# Side-chain replacements in a nanobody against an Enterococcus Aha1-like domain

The target is an Enterococcus protein annotated as "Activator of Hsp90 ATPase homologue 1/2-like C-terminal domain-containing protein", and the binder is a 116-residue nanobody (VHH).

Target sequence, possibly a single domain: MTKIAVTVTHDFQLIPETIYQAWTQPEILKKWLFHDGELIQCDNHLEINGYFIFTDHRNGQDVQHIGHYLTLEKPNRLQFTWGVVDDLPASSLVTIDIQATPSGSQVTLIHQIDKQWETYVPQIKQSWAKMLQQIEDFIV

Starting binder sequence: QVQLVESGGGLVQPRGSLRLSCAASGFTSSIKAMSWYRQAPGKEREMVSTINIGDGSTNYSDSVKGRFTISRDNAKNTVYLHMNSLKPEDTAVYYCNAYSDSGIPWGQGTQVTVSS

The two are predicted to dock like this:
């Protein structure tokens, strides 16, 4: 399957360790993930090949986001598969690179999706940009 | 809880064929999809194929497309991976997993070795 990459970059006034924890600790995830809804399930088995289930409740509907961790290089890199249970077998890959800067950190998020979803790239990019801003807004 | 047991691995010659089985037990009515992954030494576990239990749709990695086929026997809660035209680079431990509302368990894995 042909993949295309959606890339979003965000500068934080938070050190890399704090950003890594925001993506990996359930208590912190609940503060920012899926900010337009409610994170009602946050099962997170943080180990190589461990799974997660993040359930977003909004508008009377539950959407279960699922995946497995492939890379866990604290505090600089996370890589995991990303999908929605009801859309299986569709799946994608997310890579989060976290680099220290003089004022905090820079995060580069790369979401590799199947080319058949190319028309949704602007919406996917906007959604990730919003979610990264929510980290800054709600965990600081 | 869902438990998964893989079987059918072994040593096979290049261009040979092999069928893997993954038997699900326990709370199998909650399963939405089942997948095969594989992991070669020193590499990350990678998706091989997935089948949606509800509509039967399938997905394959590019490396196996046209050579491998995933199928399910609904009556036995068993998923098969039919592997044809095997290559040395298919050598790996093959893992089954099941996607359910309450968890995504793995089996223990079954070794496939394609001799050179």
């Amino acid at each position: 399957m042909t993949k295309i990459a959606v890339t979003v970059t965000h500068d934080f006034q938070l050190i890399p360790e704090t950003i890594y924890q925001a993506w990996t600790q359930p208590e912190i995830l609940k503060k920012w993930l899926f900010h337009d809804g409610e994170l009602i399930q946050c099962d997170n088995h943080l180990e190589i090949n461990g799974y997660f289930i993040f359930t977003d409740h909004r508008n009377g509907q539950d959407v279960q986001h699922i995946g497995h961790y492939l890379t866990l290089e604290k505090p600089n890199r996370l890589q995991f598969t990303w999908g929605v249970v009801d859309d299986l077998p569709a799946s994608s890959l997310v890579t989060i690179d976290i680099q220290a800067t003089p004022s905090g950190s820079q995060v580069t998020l790369i979401h590799q999706i199947d080319k058949q979803w190319e028309t949704y790239v602007p919406q996917i990019k906007q959604s990730w940009a919003k979610m990264l801003q929510q980290i800054e807004d709600f965990i600081v | 809880q869902v438990q998964l047991v893989e079987s059918g691995g072994g040593l096979v010659q290049p261009r040979g064929s092999l069928r893997l089985s993954c038997a699900a037990s326990g709370f199998t009515s909650s399963i939405k999809a089942m997948s095969w992954y594989r992991q070669a030494p020193g590499k990350e576990r990678e998706m091989v194929s997935t089948i949606n239990i509800g509509d039967g749709s399938t997905n394959y990695s590019d490396s196996v497309k046209g050579r491998f086929t995933i199928s399910r026997d609904n009556a036995k809660n068993t998923v098969y991976l039919h592997m044809n035209s095997l290559k040395p680079e298919d050598t790996a431990v093959y893992y089954c997993n099941a996607y359910s509302d309450s968890g995504i368990p793995w089996g223990q894995g079954t070794q496939v070795t394609v001799s050179s």

The site spans target strands carrying Y51, I53, I66 and H68, plus a helix and loop carrying V85, L88 and P89. The binder's CDR3 lies mostly over the strands, CDR2 meets L88 and P89, and framework residues reach target M1, N49, H68 and T71. Numbering is sequential along each chain and follows no antibody scheme.

All structures and effects on binding here are computational predictions, not measurements. Each round starts from the baseline, meaning the best design so far.

## Round 1: N59T, S100A and G103Y

This variant is expected to bind far more weakly than the starting design. In the baseline, CDR2's N59 rests against target P89 and hydrogen-bonds to its backbone. In CDR3, S100 grazes target I53, and G103 grazes Y51 and I53.

The variant cannot be placed reliably on the target. Threonine may be too short for the hydrogen bond, or tyrosine too bulky for a glycine site, but the effects can't be separated. None of the replacements is kept.

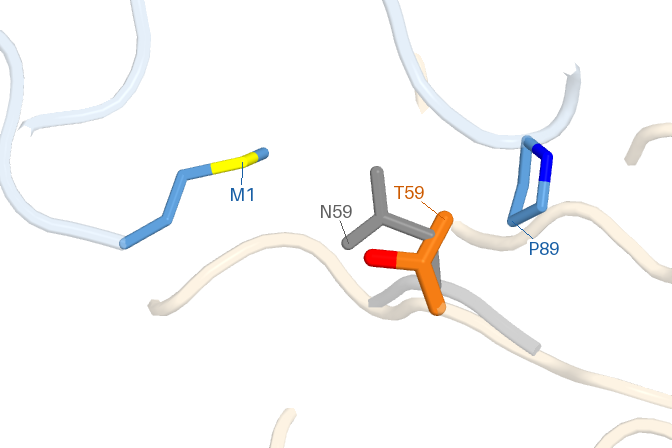
N59T overlaid on the baseline pose near target M1 and P89, with the old side chain gray, the new one orange and target residues blue. Here and below, any dashes link polar atoms that lie close in one sampled model; the description keeps to bonds found in a majority of the models.

## Round 2: N52M

The predicted binding verdict for N52M is much worse. N52, in CDR2, hydrogen-bonds to the backbone of target L88, and with methionine there is no dependable binding geometry. Methionine lacks asparagine's amide, so losing that polar anchor is a plausible cause. N52 stays.

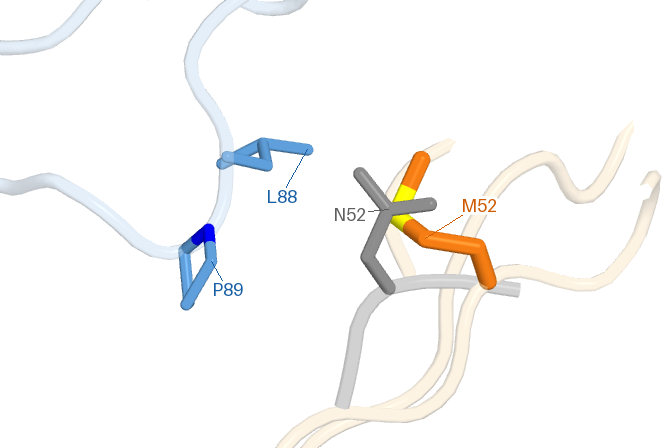
N52M beside target L88 and P89.

## Round 3: Y99F

The short version for Y99F: much worse predicted binding. Y99, in CDR3, sits against target I66, H68 and L88, bridging the strands and the loop. Phenylalanine removes only the hydroxyl, yet the whole complex becomes uncertain. No hydrogen bond is seen for that hydroxyl, so the contacts don't explain the drop. The baseline is unchanged.

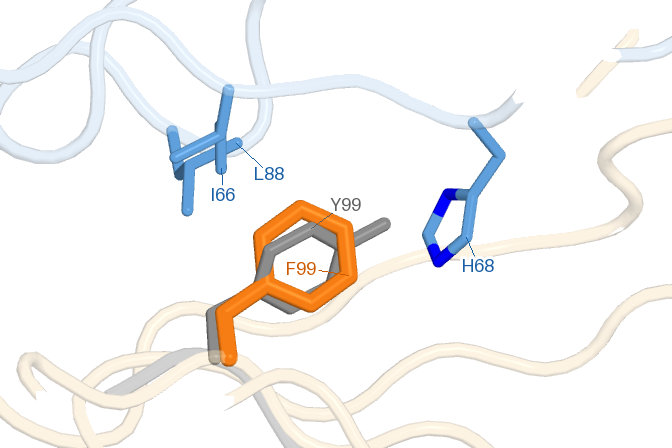
Y99F among target I66, H68 and L88.

## Round 4: G103S

G103S is predicted to leave the binder holding the target more tightly. Like the glycine, the serine only skims target Y51 and I53, so no new contact accounts for the gain. Serine allows fewer backbone conformations and may help steady CDR3. The G103S variant becomes the baseline.

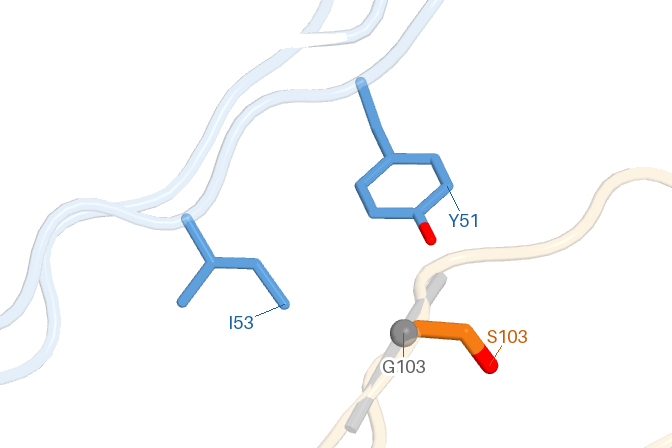
G103S next to target Y51 and I53.

## Round 5: Y99K

Introducing Y99K sharply decreases the predicted affinity. The ring that lies against target I66, H68 and L88 gives way to a flexible, charged chain, and no convincing complex emerges. Burying a charge on this largely nonpolar patch could be costly, though the phenylalanine result shows that charge isn't the only sensitivity here. The replacement is dropped.

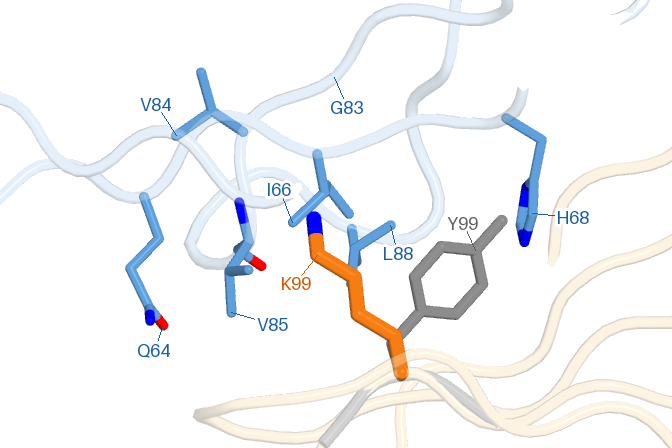
Y99K overlaid on the baseline pose, with target residues including I66, H68, V85 and L88.

## Round 6: T50V, S102G and I104T

This combination is expected to bind much more weakly than the baseline. Beforehand, CDR2's T50 leans on target P89. In CDR3, S102 brushes target D43, Y51 and I53, while I104 nestles against Y51, I53 and I66.

The variant's placement is unresolved. I104T puts a smaller, more polar side chain on a hydrophobic cluster, which makes it a reasonable suspect. However, T50V also removes a hydroxyl and S102G may loosen the loop. All three are discarded.

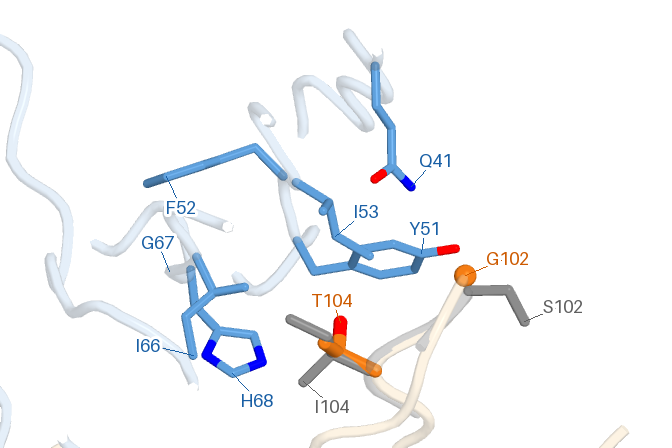
I104T and S102G overlaid on the baseline pose near target Q41, Y51, I53 and I66.

## Round 7: S57V, T58V and S103I

The computed verdict on this trio is far worse binding. All three baseline residues are peripheral: CDR2's S57 grazes target L88 and P89, T58 grazes P89, and CDR3's S103 grazes Y51 and I53. With three hydroxyl-bearing residues turned into branched hydrophobes, the binder finds no reliable position. Such light contacts explain little, though altered loop shapes are a possibility. The baseline stands.

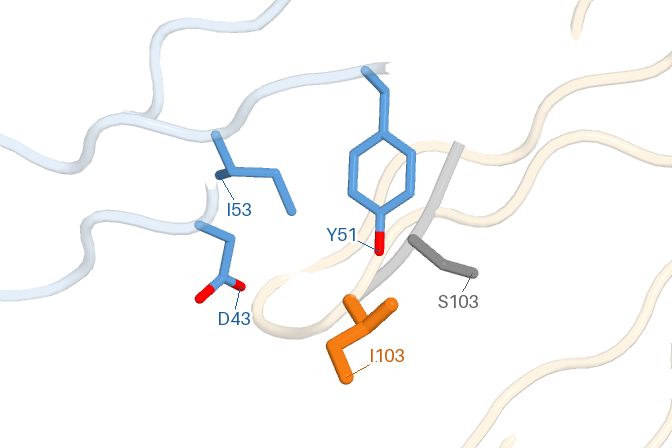
S103I with target D43, Y51 and I53.

## Round 8: N97Q, S100Y and S103P

In short, these CDR3 replacements are predicted to make binding much worse. N97 hydrogen-bonds to target H68 in the baseline, while S100 and S103 lie at the fringe of target I53. The variant's contacts can't be assigned with confidence. Glutamine's extra methylene could misalign the hydrogen bond, tyrosine adds bulk, and proline restricts the backbone. Any of these could contribute, and none is carried forward.

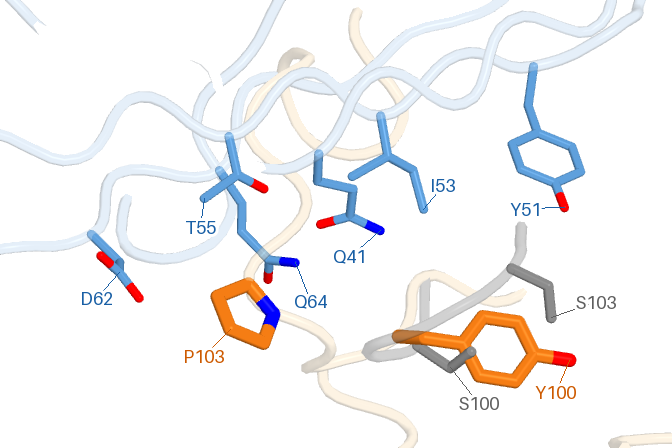
S103P and S100Y overlaid on the baseline pose near target Q41, Y51, I53 and Q64.

## Round 9: N52K and Y99V

Together, N52K and Y99V are predicted to give tighter binding. Where N52 bonds to the backbone of target L88, K52 reaches the backbone of D86 and lies against L88. V99 keeps the tyrosine's contacts with target I66 and L88 but gives up H68. In the binder's framework, Y37 now meets target H68, and W106 gains packing against N49.

Lysine can donate a hydrogen bond as well as offer a long nonpolar stem, which may be what distinguishes it from methionine. The compact valine may let the framework settle closer. Neither replacement is tested alone, so the credit belongs to the pair, and both enter the baseline.

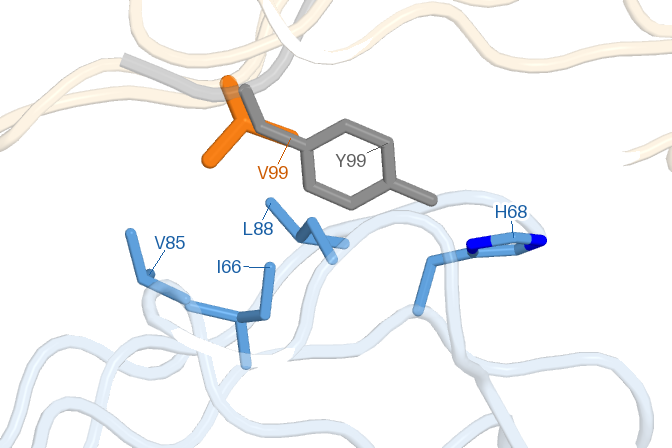
Y99V among target I66, H68, V85 and L88.

## Round 10: S57D, T58I and N59Q

Introducing these CDR2 replacements increases the modelled affinity. D57 sits against target P89, which the serine only brushes, while position 58 remains marginal. Q59 stays on P89 but lacks the asparagine's backbone hydrogen bond. Elsewhere, binder A33 loses contact with target L88, and binder E44 loses its hydrogen bond to T71.

A better fit around the proline ring may outweigh those losses, but the contacts alone don't establish that or single out one replacement. All three join the baseline.

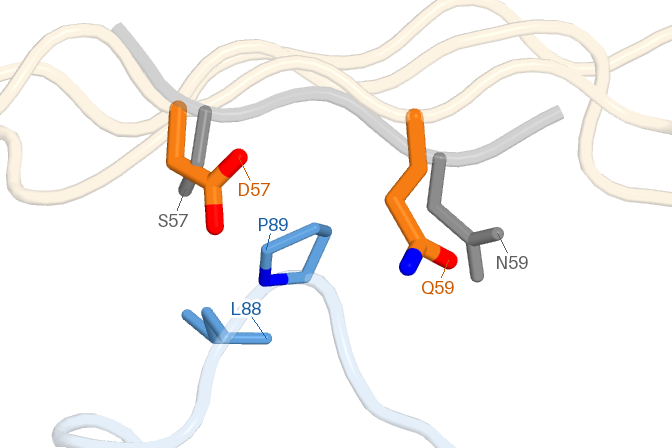
N59Q and S57D beside target L88 and P89.

## Round 11: V99L and S102G

This variant is expected to hold the target far more weakly than the baseline does. L99 still meets target I66 but trades L88 for V85. G102 gains a backbone hydrogen bond to target Y51 in place of the serine's glancing contacts. Meanwhile, binder K32 comes off target V85, and binder D101 loses its backbone hydrogen bonds to Q41 and Q64.

A longer side chain, a more flexible loop, or both seem to shift CDR3 at a cost that the new bond doesn't repay. V99 and S102 stay.

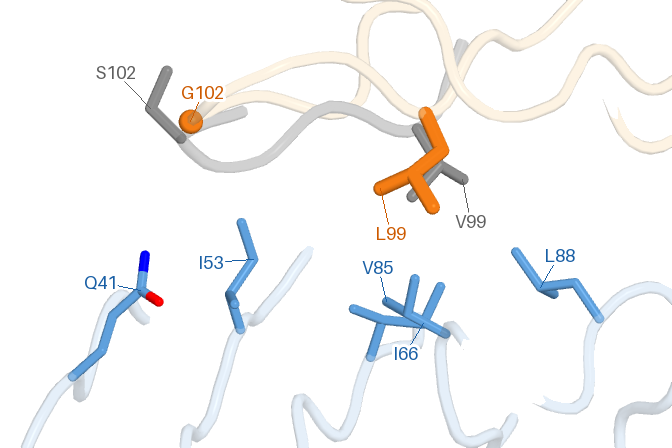
V99L and S102G with target Q41, I53, I66, V85 and L88.

## Round 12: I58L, S102F and I104P

The predicted verdict here is greatly worsened binding. Baseline I58 and S102 make only light contact, whereas I104 covers target Y51, I53 and I66. No trustworthy arrangement is found for the variant. Proline has less reach than isoleucine and constrains the loop, and phenylalanine could crowd the edge of the site, so the cause remains ambiguous. The set is dropped.

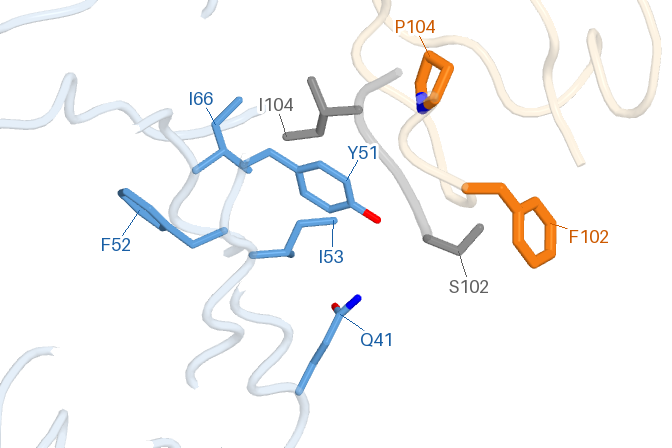
S102F and I104P overlaid on the baseline pose near target Q41, Y51, I53 and I66.

## Round 13: T50S and I104K

The short version for this pair: binding is predicted to be far weaker. T50S removes a methyl group from a residue resting on target P89, and I104K brings a charge to the hydrophobic cluster of target Y51, I53 and I66. Both could erode nonpolar packing, although the new complex is too uncertain to check. Neither is kept.

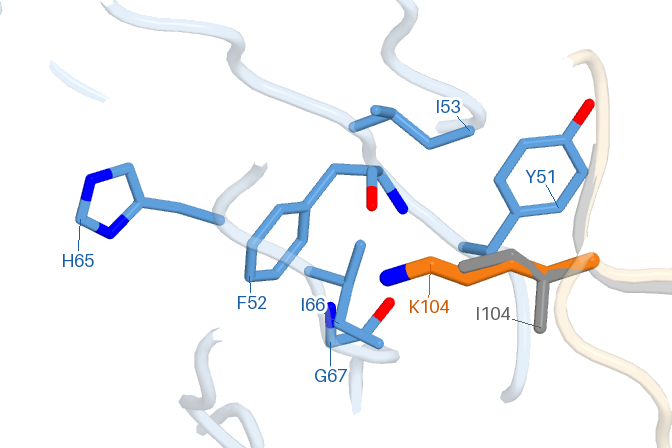
I104K overlaid on the baseline pose by target Y51, I53 and I66.

## Round 14: S103L

As modelled, S103L leaves the nanobody binding less tightly. Despite its size, leucine only skims target Y51 and I53, just as serine does. The inference is that this position is poorly placed to bury a side chain, so extra hydrophobic bulk earns nothing. S103 remains.

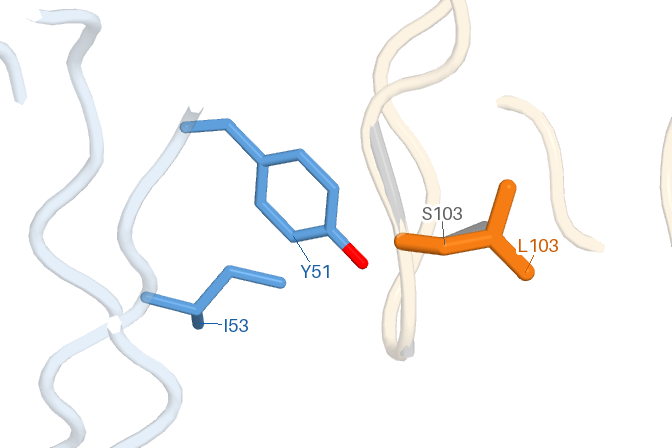
S103L next to target Y51 and I53.

## Round 15: T50K and S103T

Introducing T50K with S103T steeply lowers the computed affinity. In the baseline, T50 abuts target P89 and S103 lightly touches Y51 and I53, but the variant has no well-defined binding mode. Lysine may be too long for the space by the proline, and threonine's branching may disturb CDR3. The baseline holds.

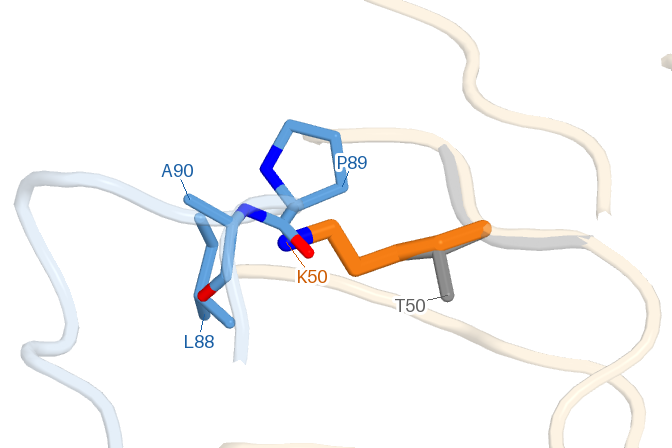
T50K overlaid on the baseline pose near target L88, P89 and A90.

## Round 16: D57R and I104R

The double arginine variant is expected to bind much more weakly. It replaces D57, which lies against target P89, and I104, which lies on Y51, I53 and I66. Where the arginines would end up is unclear. Both are long and charged next to largely nonpolar surfaces, and D57R also reverses a charge, so either could be responsible. Both are discarded.

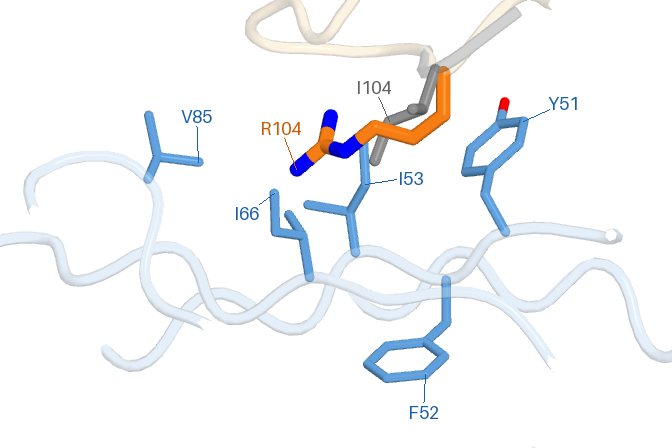
I104R overlaid on the baseline pose with target Y51, I53, I66 and V85.

## Round 17: Q59L and I104Y

The modelled binding verdict for this pair is far worse. L59 keeps target P89 and adds M1. Y104 keeps target Y51 and I66 and extends to G67 and H68, but it leaves I53, and binder V99 loses target L88.

The aromatic ring may fit the cluster less snugly and displace the rest of CDR3, though Q59L can't be excluded. Touching more residues evidently need not mean a better fit. Neither replacement is adopted.

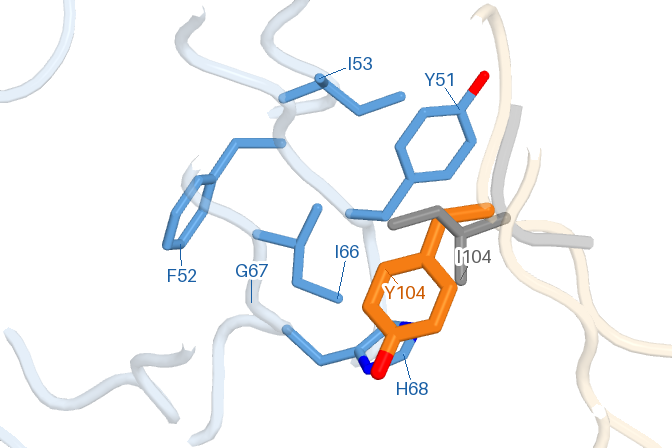
I104Y among target Y51, I53, I66, G67 and H68.

## The resulting design

The overall best is the round 10 design, which carries N52K, S57D, T58I, N59Q, Y99V and G103S. It is predicted to bind far better than the starting nanobody, and its interface is modelled with confidence.

Final sequence: QVQLVESGGGLVQPRGSLRLSCAASGFTSSIKAMSWYRQAPGKEREMVSTIKIGDGDIQYSDSVKGRFTISRDNAKNTVYLHMNSLKPEDTAVYYCNAVSDSSIPWGQGTQVTVSS

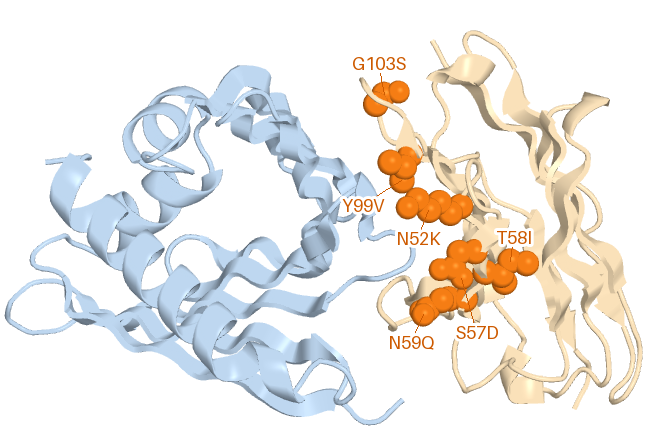
The whole final complex, with the target pale blue, the binder pale orange and the side chains that differ from the start as orange spheres.

## What this target wants from a binder

Over the strands, the predictions favor branched aliphatic side chains: binder I104 on target Y51, I53 and I66, and binder V99 between I66 and L88. Valine's advantage is seen only alongside K52, which combines packing on target L88 with a hydrogen bond to the D86 backbone. At binder position 103, the small, polar serine does better than either glycine or leucine.

Around target P89, the favored arrangement is the binder's compact T50 with polar D57 and Q59, the latter two arriving together with I58. Supporting contacts look worth preserving too. Binder K32 meets target V85, and the D101 backbone bonds to Q41 and Q64. From the framework, Y37 and W106 meet target H68, R45 and W106 meet N49, E44 meets L70, and D62 meets M1.

The predictions argue against methionine at binder position 52, phenylalanine or lysine at 99, and added bulk at 103. Every variant that replaces T50, S102 or I104 is also predicted to bind far worse. Those replacements always come with others, so individual blame is uncertain, but the safest reading is to leave all three residues in place.